How do you hold on to a surface that is both greasy and charged? That is the problem posed by our target, an anti-sigma factor antagonist from Spongiactinospora. Its largely helical site mixes leucines and tryptophans with small polar residues, arginines and acids. A binder has to cover the hydrocarbon without stranding the polar groups beside it.

Here is the target: MDDDTLTIATATRHGVLVVRPAGRLVWNTAGIWHSWLETLPQDRLDGPVLIDLAELAFLDATGVSCLINAHRHLRRPGAAVAFARPGARVTRWLQVTGLLALLPVFDTTEAALRSLLRPMVTP

And here is the starting minibinder: SVVEEVDEYGIQYFELKSGRVINAESFESKDGEDVWIILVQDPAGEMVSYIYYDEDKFEAKLEELRKEN

Backbone model:
């Protein structure tokens, strides 16, 4: 299928790096994911990271491995990593693999941010 | 033949002659336990996982899968 695409958007919210992959994270787009991880400066990764799965349409086993790898490599002492907003298909793969019970996965961005840090910013 | 790829982040990937694709990872669970996982996907797209809390058992299973070739 030549319609396999992956794009990765980032933003910073309340000191949390929010990473939003969109499209398909699979064997033939994993290189895009790994390339993106390699371009992140290590000194910019001393804070929490939220991987927002809301626009991720599909994973294969390589894609699941990519998510685990990012969790391992982005986590630092004092700076956690969480996942938020998996769609139904992604949720099924996380459930079938047993990862939904092992990784910090949240239904909402708010719950994930609450888990990653005590919000220092309230208007 | 098995193509084994390990990037700078330590991801282990290989494909068996049967067409099954193996991905192996380790991570710390949300409960703080060290976990090792092997993801196996067949050519039809069906995926299974093997989850270990003992590195020696993980390594033994991974070696078993390599020998399947």
């Amino acid at each position: 299928m030549d319609d396999d695409t992956l794009t990765i958007a980032t933003a910073t919210r309340h000191g949390v790096l929010v990473v939003r992959p969109a499209g398909r994270l699979v064997w033939n787009t994993a290189g895009i994911w790994h390339s993106w991880l390699e371009t992140l400066p290590q000194d910019r990764l001393d804070g929490p990271v939220l991987i927002d799965l809301a626009e991720l349409a599909f994973l294969d086993a390589t894609g699941v491995s990519c998510l685990i790898n990012a969790h391992r490599h982005l986590r630092r002492p004092g700076a956690a990593v969480a996942f938020a907003r998996p769609g139904a298909r992604v949720t099924r793969w996380l459930q079938v693999t047993g990862l939904l019970a092992l990784l910090p996965v949240f239904d909402t961005t708010e719950a994930a941010l609450r888990s990653l840090l005590r919000p220092m910013v309230t208007p | 033949s098995v193509v084994e790829e390990v990037d700078e982040y330590g991801i282990q990937y290989f494909e068996l002659k049967s067409g099954r694709v193996i991905n192996a990872e380790s991570f710390e669970s949300k409960d703080g336990e060290d976990v090792w996982i092997i993801l196996v996907q067949d050519p039809a797209g069906e995926m299974v996982s093997y989850i270990y809390y003992d590195e020696d058992k993980f390594e033994a299973k991974l070696e078993e899968l390599r020998k399947e070739n």

Every structure and effect I describe is computed, not measured. The binder meets the target mainly through its strands, and we compare each candidate with the baseline, the best design so far.

We begin on binder strand 3. With F27->H, the binder is predicted to rank far below the baseline. The phenylalanine rests against target I68, L99, L102 and L103, an entirely aliphatic group. With histidine, the model cannot place the binder reliably, so we have no new contacts to read. My inference is that a polar ring is a poor partner for this patch. We keep F27.

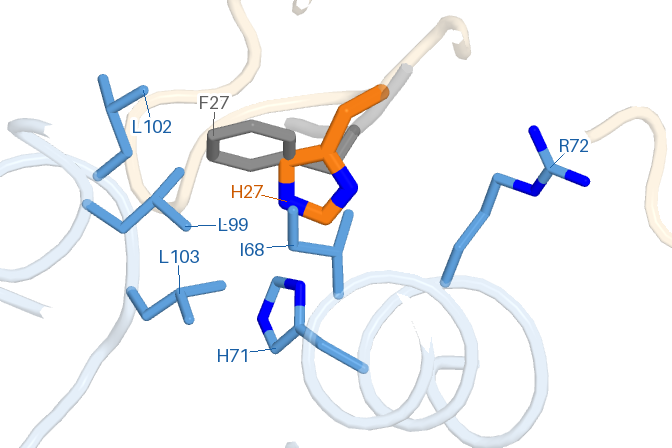
F27->H near target I68, L99, L102 and L103, with the old side chain in gray, the new one in orange and target residues in blue. Dashes in these pictures mark polar contacts in a single prediction; the discussion ignores those that don't recur across predictions.

If E25->R and S29->N are introduced together, we expect binding to weaken. Binder E25 hydrogen-bonds to target S65 and forms a salt bridge with target R72. Arginine gives up that bridge, bonds to the S65 backbone and lies along I68 and N69. Binder position 29 touches target L102 either way, while binder Y9 loses its hold on target E38. Putting a positive charge near R72 may be costly, but we cannot separate the two mutations.

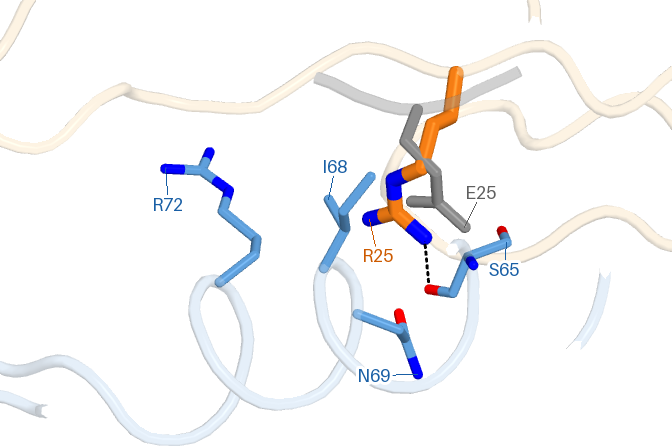
E25->R with target S65, I68, N69 and R72.

If we make E28->Q and M47->W, the binder is predicted to bind worse. Binder E28 pairs with target R75, which the glutamine only grazes. On strand 5, binder M47 reaches target D60, A61, V64 and W93. Tryptophan keeps W93 and finds V96 and T97, but leaves the other three. Either the lost salt bridge or the bulky ring could be responsible.

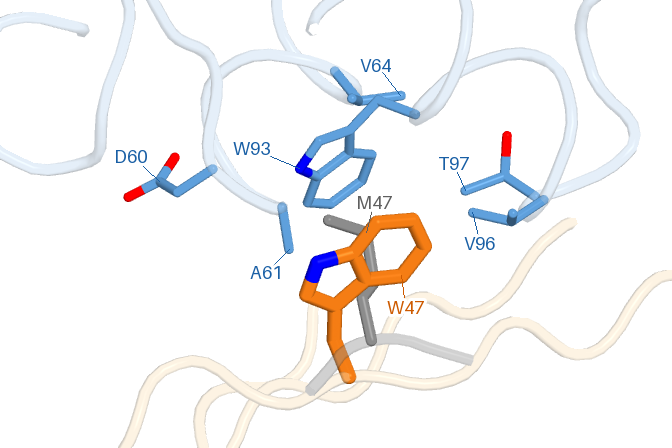
M47->W with target D60, A61, V64, W93, V96 and T97.

With F27->L and E28->W, the binder likely ranks below the baseline. Leucine still meets target I68 and L103, but no longer L99 or L102. Tryptophan lies against target R75 and bonds to it through the backbone, with no salt bridge. Incomplete cover of the leucine patch is a plausible cause, though again two things change at once.

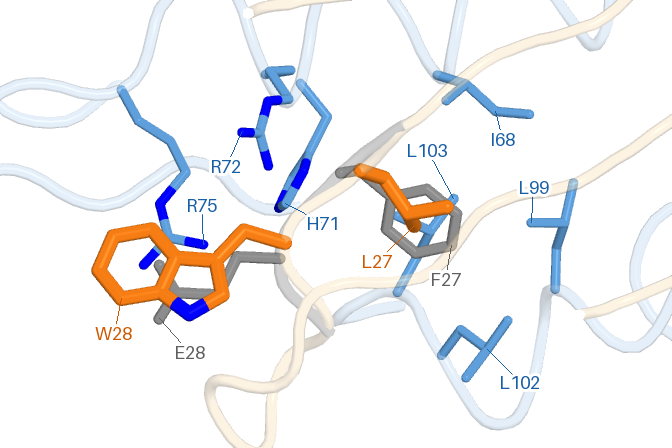
F27->L and E28->W with target I68, R75, L99, L102 and L103.

If L39->S is introduced, predicted binding weakens sharply. From strand 4, binder L39 fits against target V64, S65 and T97. Serine reaches none of them and only brushes A61. This single mutation suggests that the position needs nonpolar bulk, which a short side chain ending in a hydroxyl cannot supply.

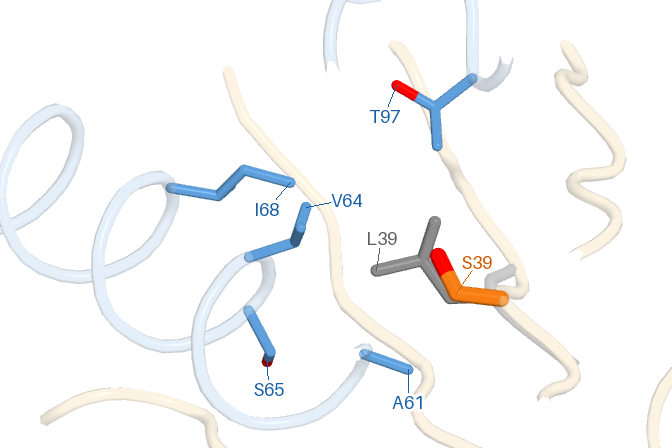
L39->S with target A61, V64, S65, I68 and T97.

If we make E28->Q alone, the binder is expected to bind equally well. The salt bridge to target R75 becomes a hydrogen bond, and a neutral amide apparently serves as well as the acid. That points to M47->W as the likely source of trouble in the earlier pair. A tie leaves the baseline as it is, so E28 stays.

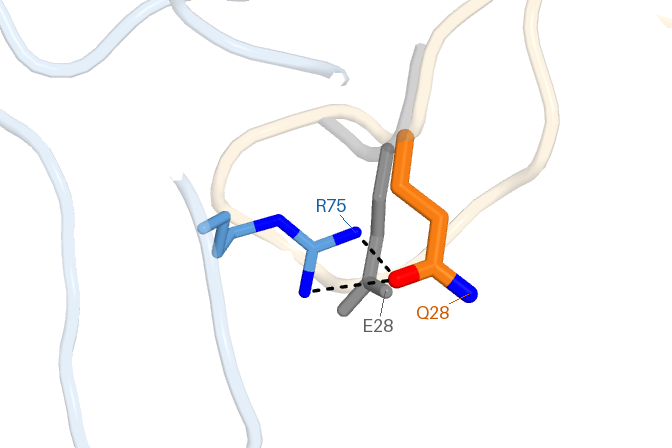
E28->Q with target R75.

With M47->I, the binder likely ranks alongside the baseline. Isoleucine retains target A61 and W93 while letting go of D60 and V64. So this position seems able to spare some contacts, and an aliphatic side chain of about methionine's size is enough. We stay with M47.

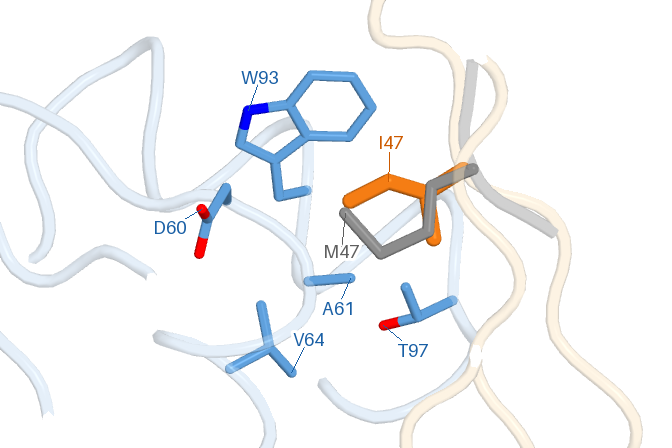
M47->I with target D60, A61, V64, W93 and T97.

If Y13->R and E25->L are introduced, binding is predicted to improve. On strand 2, binder Y13 hardly reaches target T62, whereas arginine hydrogen-bonds to it. Leucine at 25 keeps contact with target S65 and I68, but surrenders both the S65 hydrogen bond and the R72 salt bridge. The gain could come from the new bond, from a less polar neighbor for I68, or from both. We carry both mutations into a new baseline.

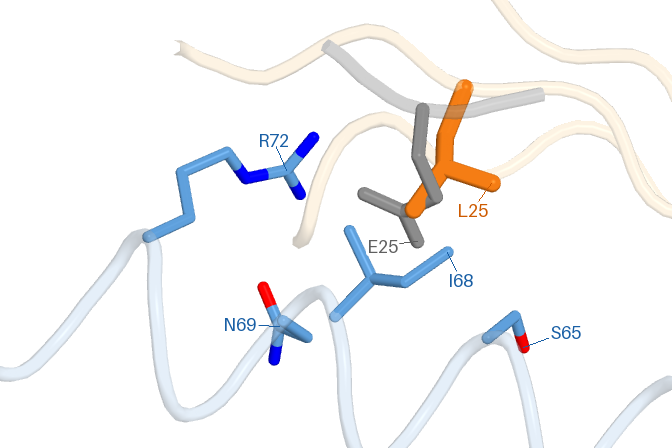
E25->L with target S65, I68, N69 and R72.

If we now make L25->Q, the binder should bind about equally well, according to the prediction. Glutamine still lies against target S65 and I68 and adds hydrogen bonds to S65 and N69, while binder N23 and L39 lose touch with S65. Position 25 therefore need not be hydrophobic, since both of these uncharged side chains suit it. L25 remains.

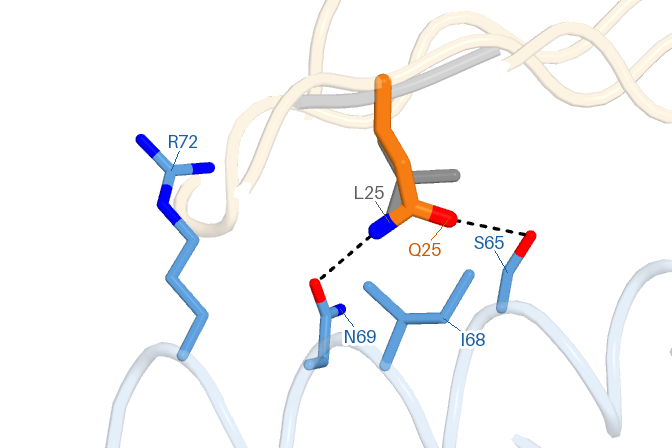
L25->Q with target S65, I68, N69 and R72.

Next we move to the binder's helix. With R66->K, the design is predicted to rank above the baseline. Neither side chain makes a lasting contact with the target, and the charge is unchanged. Elsewhere, the backbone of binder G10 gains a hydrogen bond to target R72, and binder Y9 loses one to target E38. The contacts offer no direct explanation, but K66 joins the baseline.

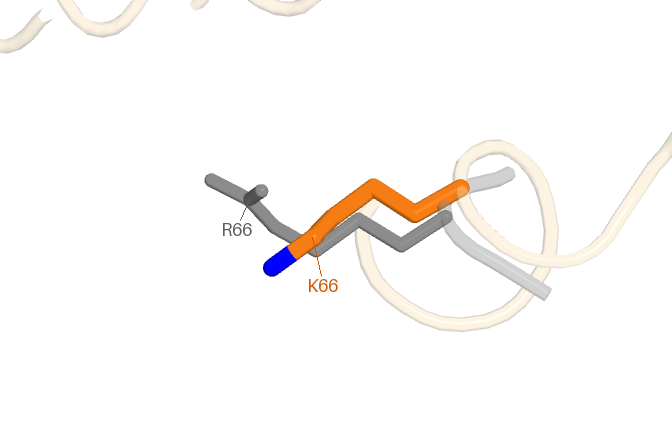
R66->K, with no target residue close enough to be drawn.

If D54->S is introduced into a binder loop, we expect binding to weaken. This position also has no steady partner on the target, before or after. Binder Y9 picks up target N69, but the bond from G10 to target R72 disappears, as does a contact between binder R13 and target W27. The effect is presumably indirect, and we keep D54.

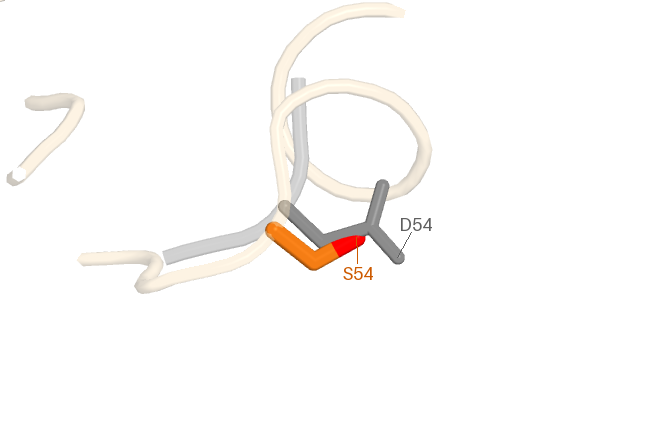
D54->S, with no target residue close enough to be drawn.

If Y9->E is made, the binder is predicted to bind worse. This loop tyrosine leans against target H34 and E38. Glutamate keeps the backbone hydrogen bond to target R72 and touches N69, but it loses the ring's contacts and puts a negative charge near E38. The neighboring G10 loses its bond to R72 as well. Repulsion and lost packing probably both contribute.

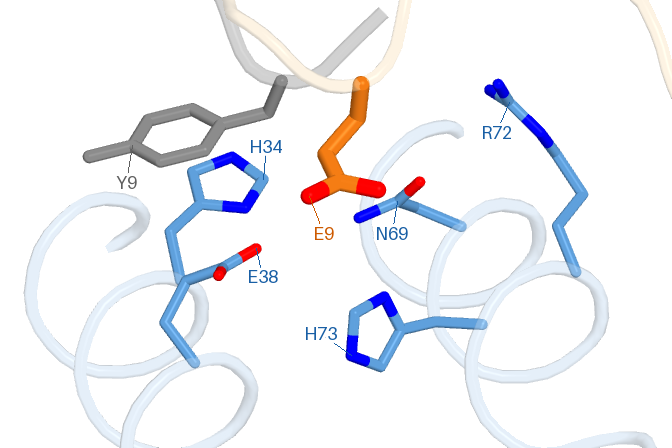
Y9->E with target H34, E38, N69, R72 and H73.

With Q41->R, the binder likely ranks far below the baseline. Binder Q41, on strand 4, sits against target D60 and A61 and hydrogen-bonds to the A61 backbone. You might expect arginine to pair with D60, but it merely skims A61 and W93, and binder M47 loses target D60 and V64. I infer that the fit of the shorter amide matters more here than an opposite charge.

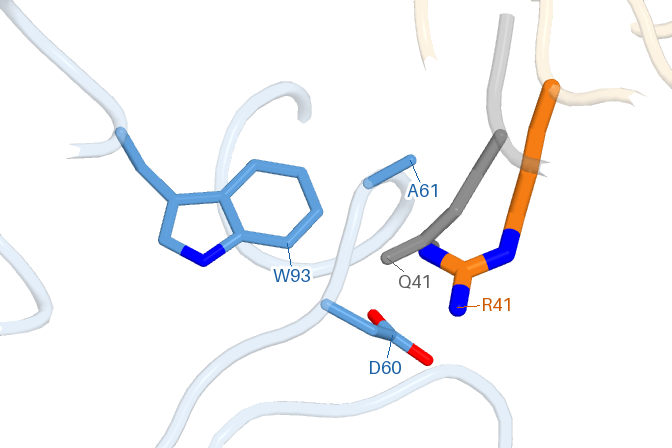
Q41->R with target D60, A61 and W93.

If E15->K is introduced on strand 2, predicted binding improves. The glutamate has no consistent target contact, while lysine lies against target W27. Binder E4 also comes into contact with that tryptophan, and binder R13 gains a hydrogen bond to its backbone and settles against T62. A long, positively charged side chain is a natural partner for an electron-rich indole, which may help draw this edge of the binder in. K15 enters the baseline.

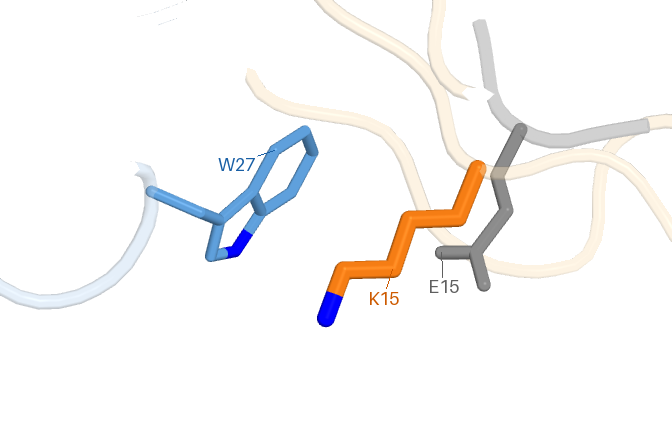
E15->K with target W27.

If we make G10->L, the binder is expected to bind worse. The backbone hydrogen bond to target R72 survives, leucine adds side-chain contact with that arginine, and binder Y9 regains a hydrogen bond to target E38. These contacts do not explain the loss. Perhaps the loop needs a backbone shape that comes more easily to glycine, so G10 stays.

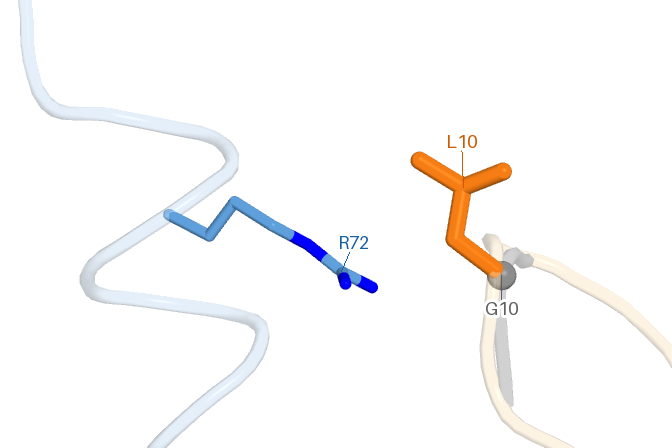
G10->L with target R72.

With F27->G, the binder likely ranks below the baseline. Removing the ring removes its packing against target I68, R72, L99, L102 and L103. R72 finds new bonds to binder G27, S26 and D34, but loses its backbone bonds from binder Y9, G10 and S26. The rearrangement apparently cannot make up for the uncovered patch. Like the histidine and leucine candidates, this one fits a preference for a large nonpolar side chain.

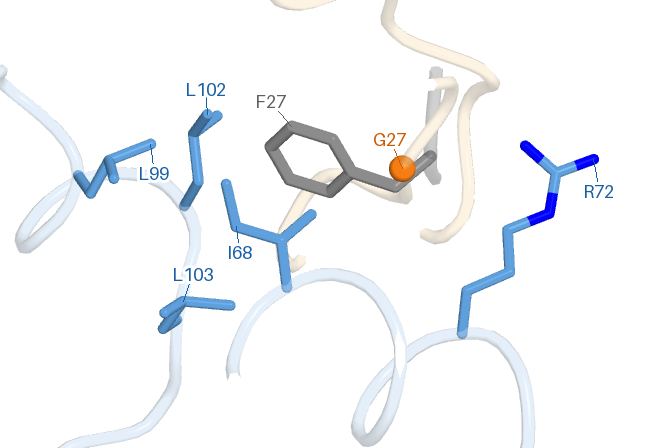
F27->G with target I68, R72, L99, L102 and L103.

Our best design, then, carries Y13->R, E15->K, E25->L and R66->K. It is predicted to bind far better than the starting design, with a confidently modelled interface.

Its sequence is: SVVEEVDEYGIQRFKLKSGRVINALSFESKDGEDVWIILVQDPAGEMVSYIYYDEDKFEAKLEELKKEN

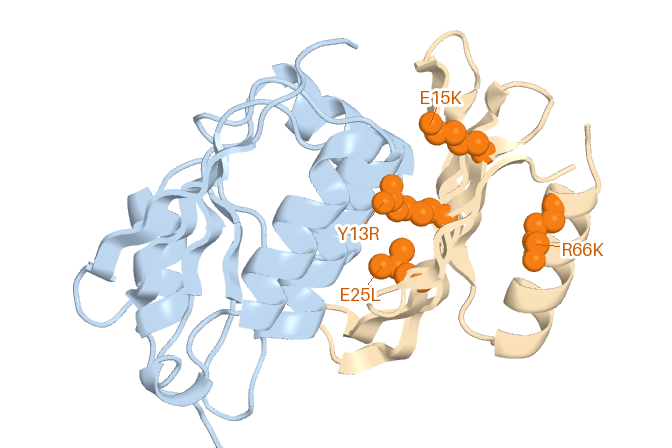
The final complex, with the target in pale blue, the binder in pale orange and the side chains that differ from the start as orange spheres.

So what does this target want? The predictions favor two nonpolar anchors on the binder: phenylalanine at 27, over target I68, L99, L102 and L103, and leucine at 39, against target V64, S65 and T97. Beside them, they favor glutamine at 41, bonded to the backbone of target A61, and a medium-sized nonpolar residue at 47, facing target W93.

Around that core, they favor lysine at binder position 15 against target W27. Arginine at 13, reaching target W27 and T62, goes with leucine or glutamine at 25, though its own contribution is never isolated. Glutamate or glutamine at 28 will do for target R75. Binder Y9 and G10 are worth keeping, with their backbones bonded to target R72, and so are D54 and K66, for reasons the contacts leave unclear.

The predictions argue against shrinking either anchor or making it polar, against an acid beside target E38, and against arginine at binder position 41, however inviting target D60 looks. Tryptophan at 47 is probably best avoided too.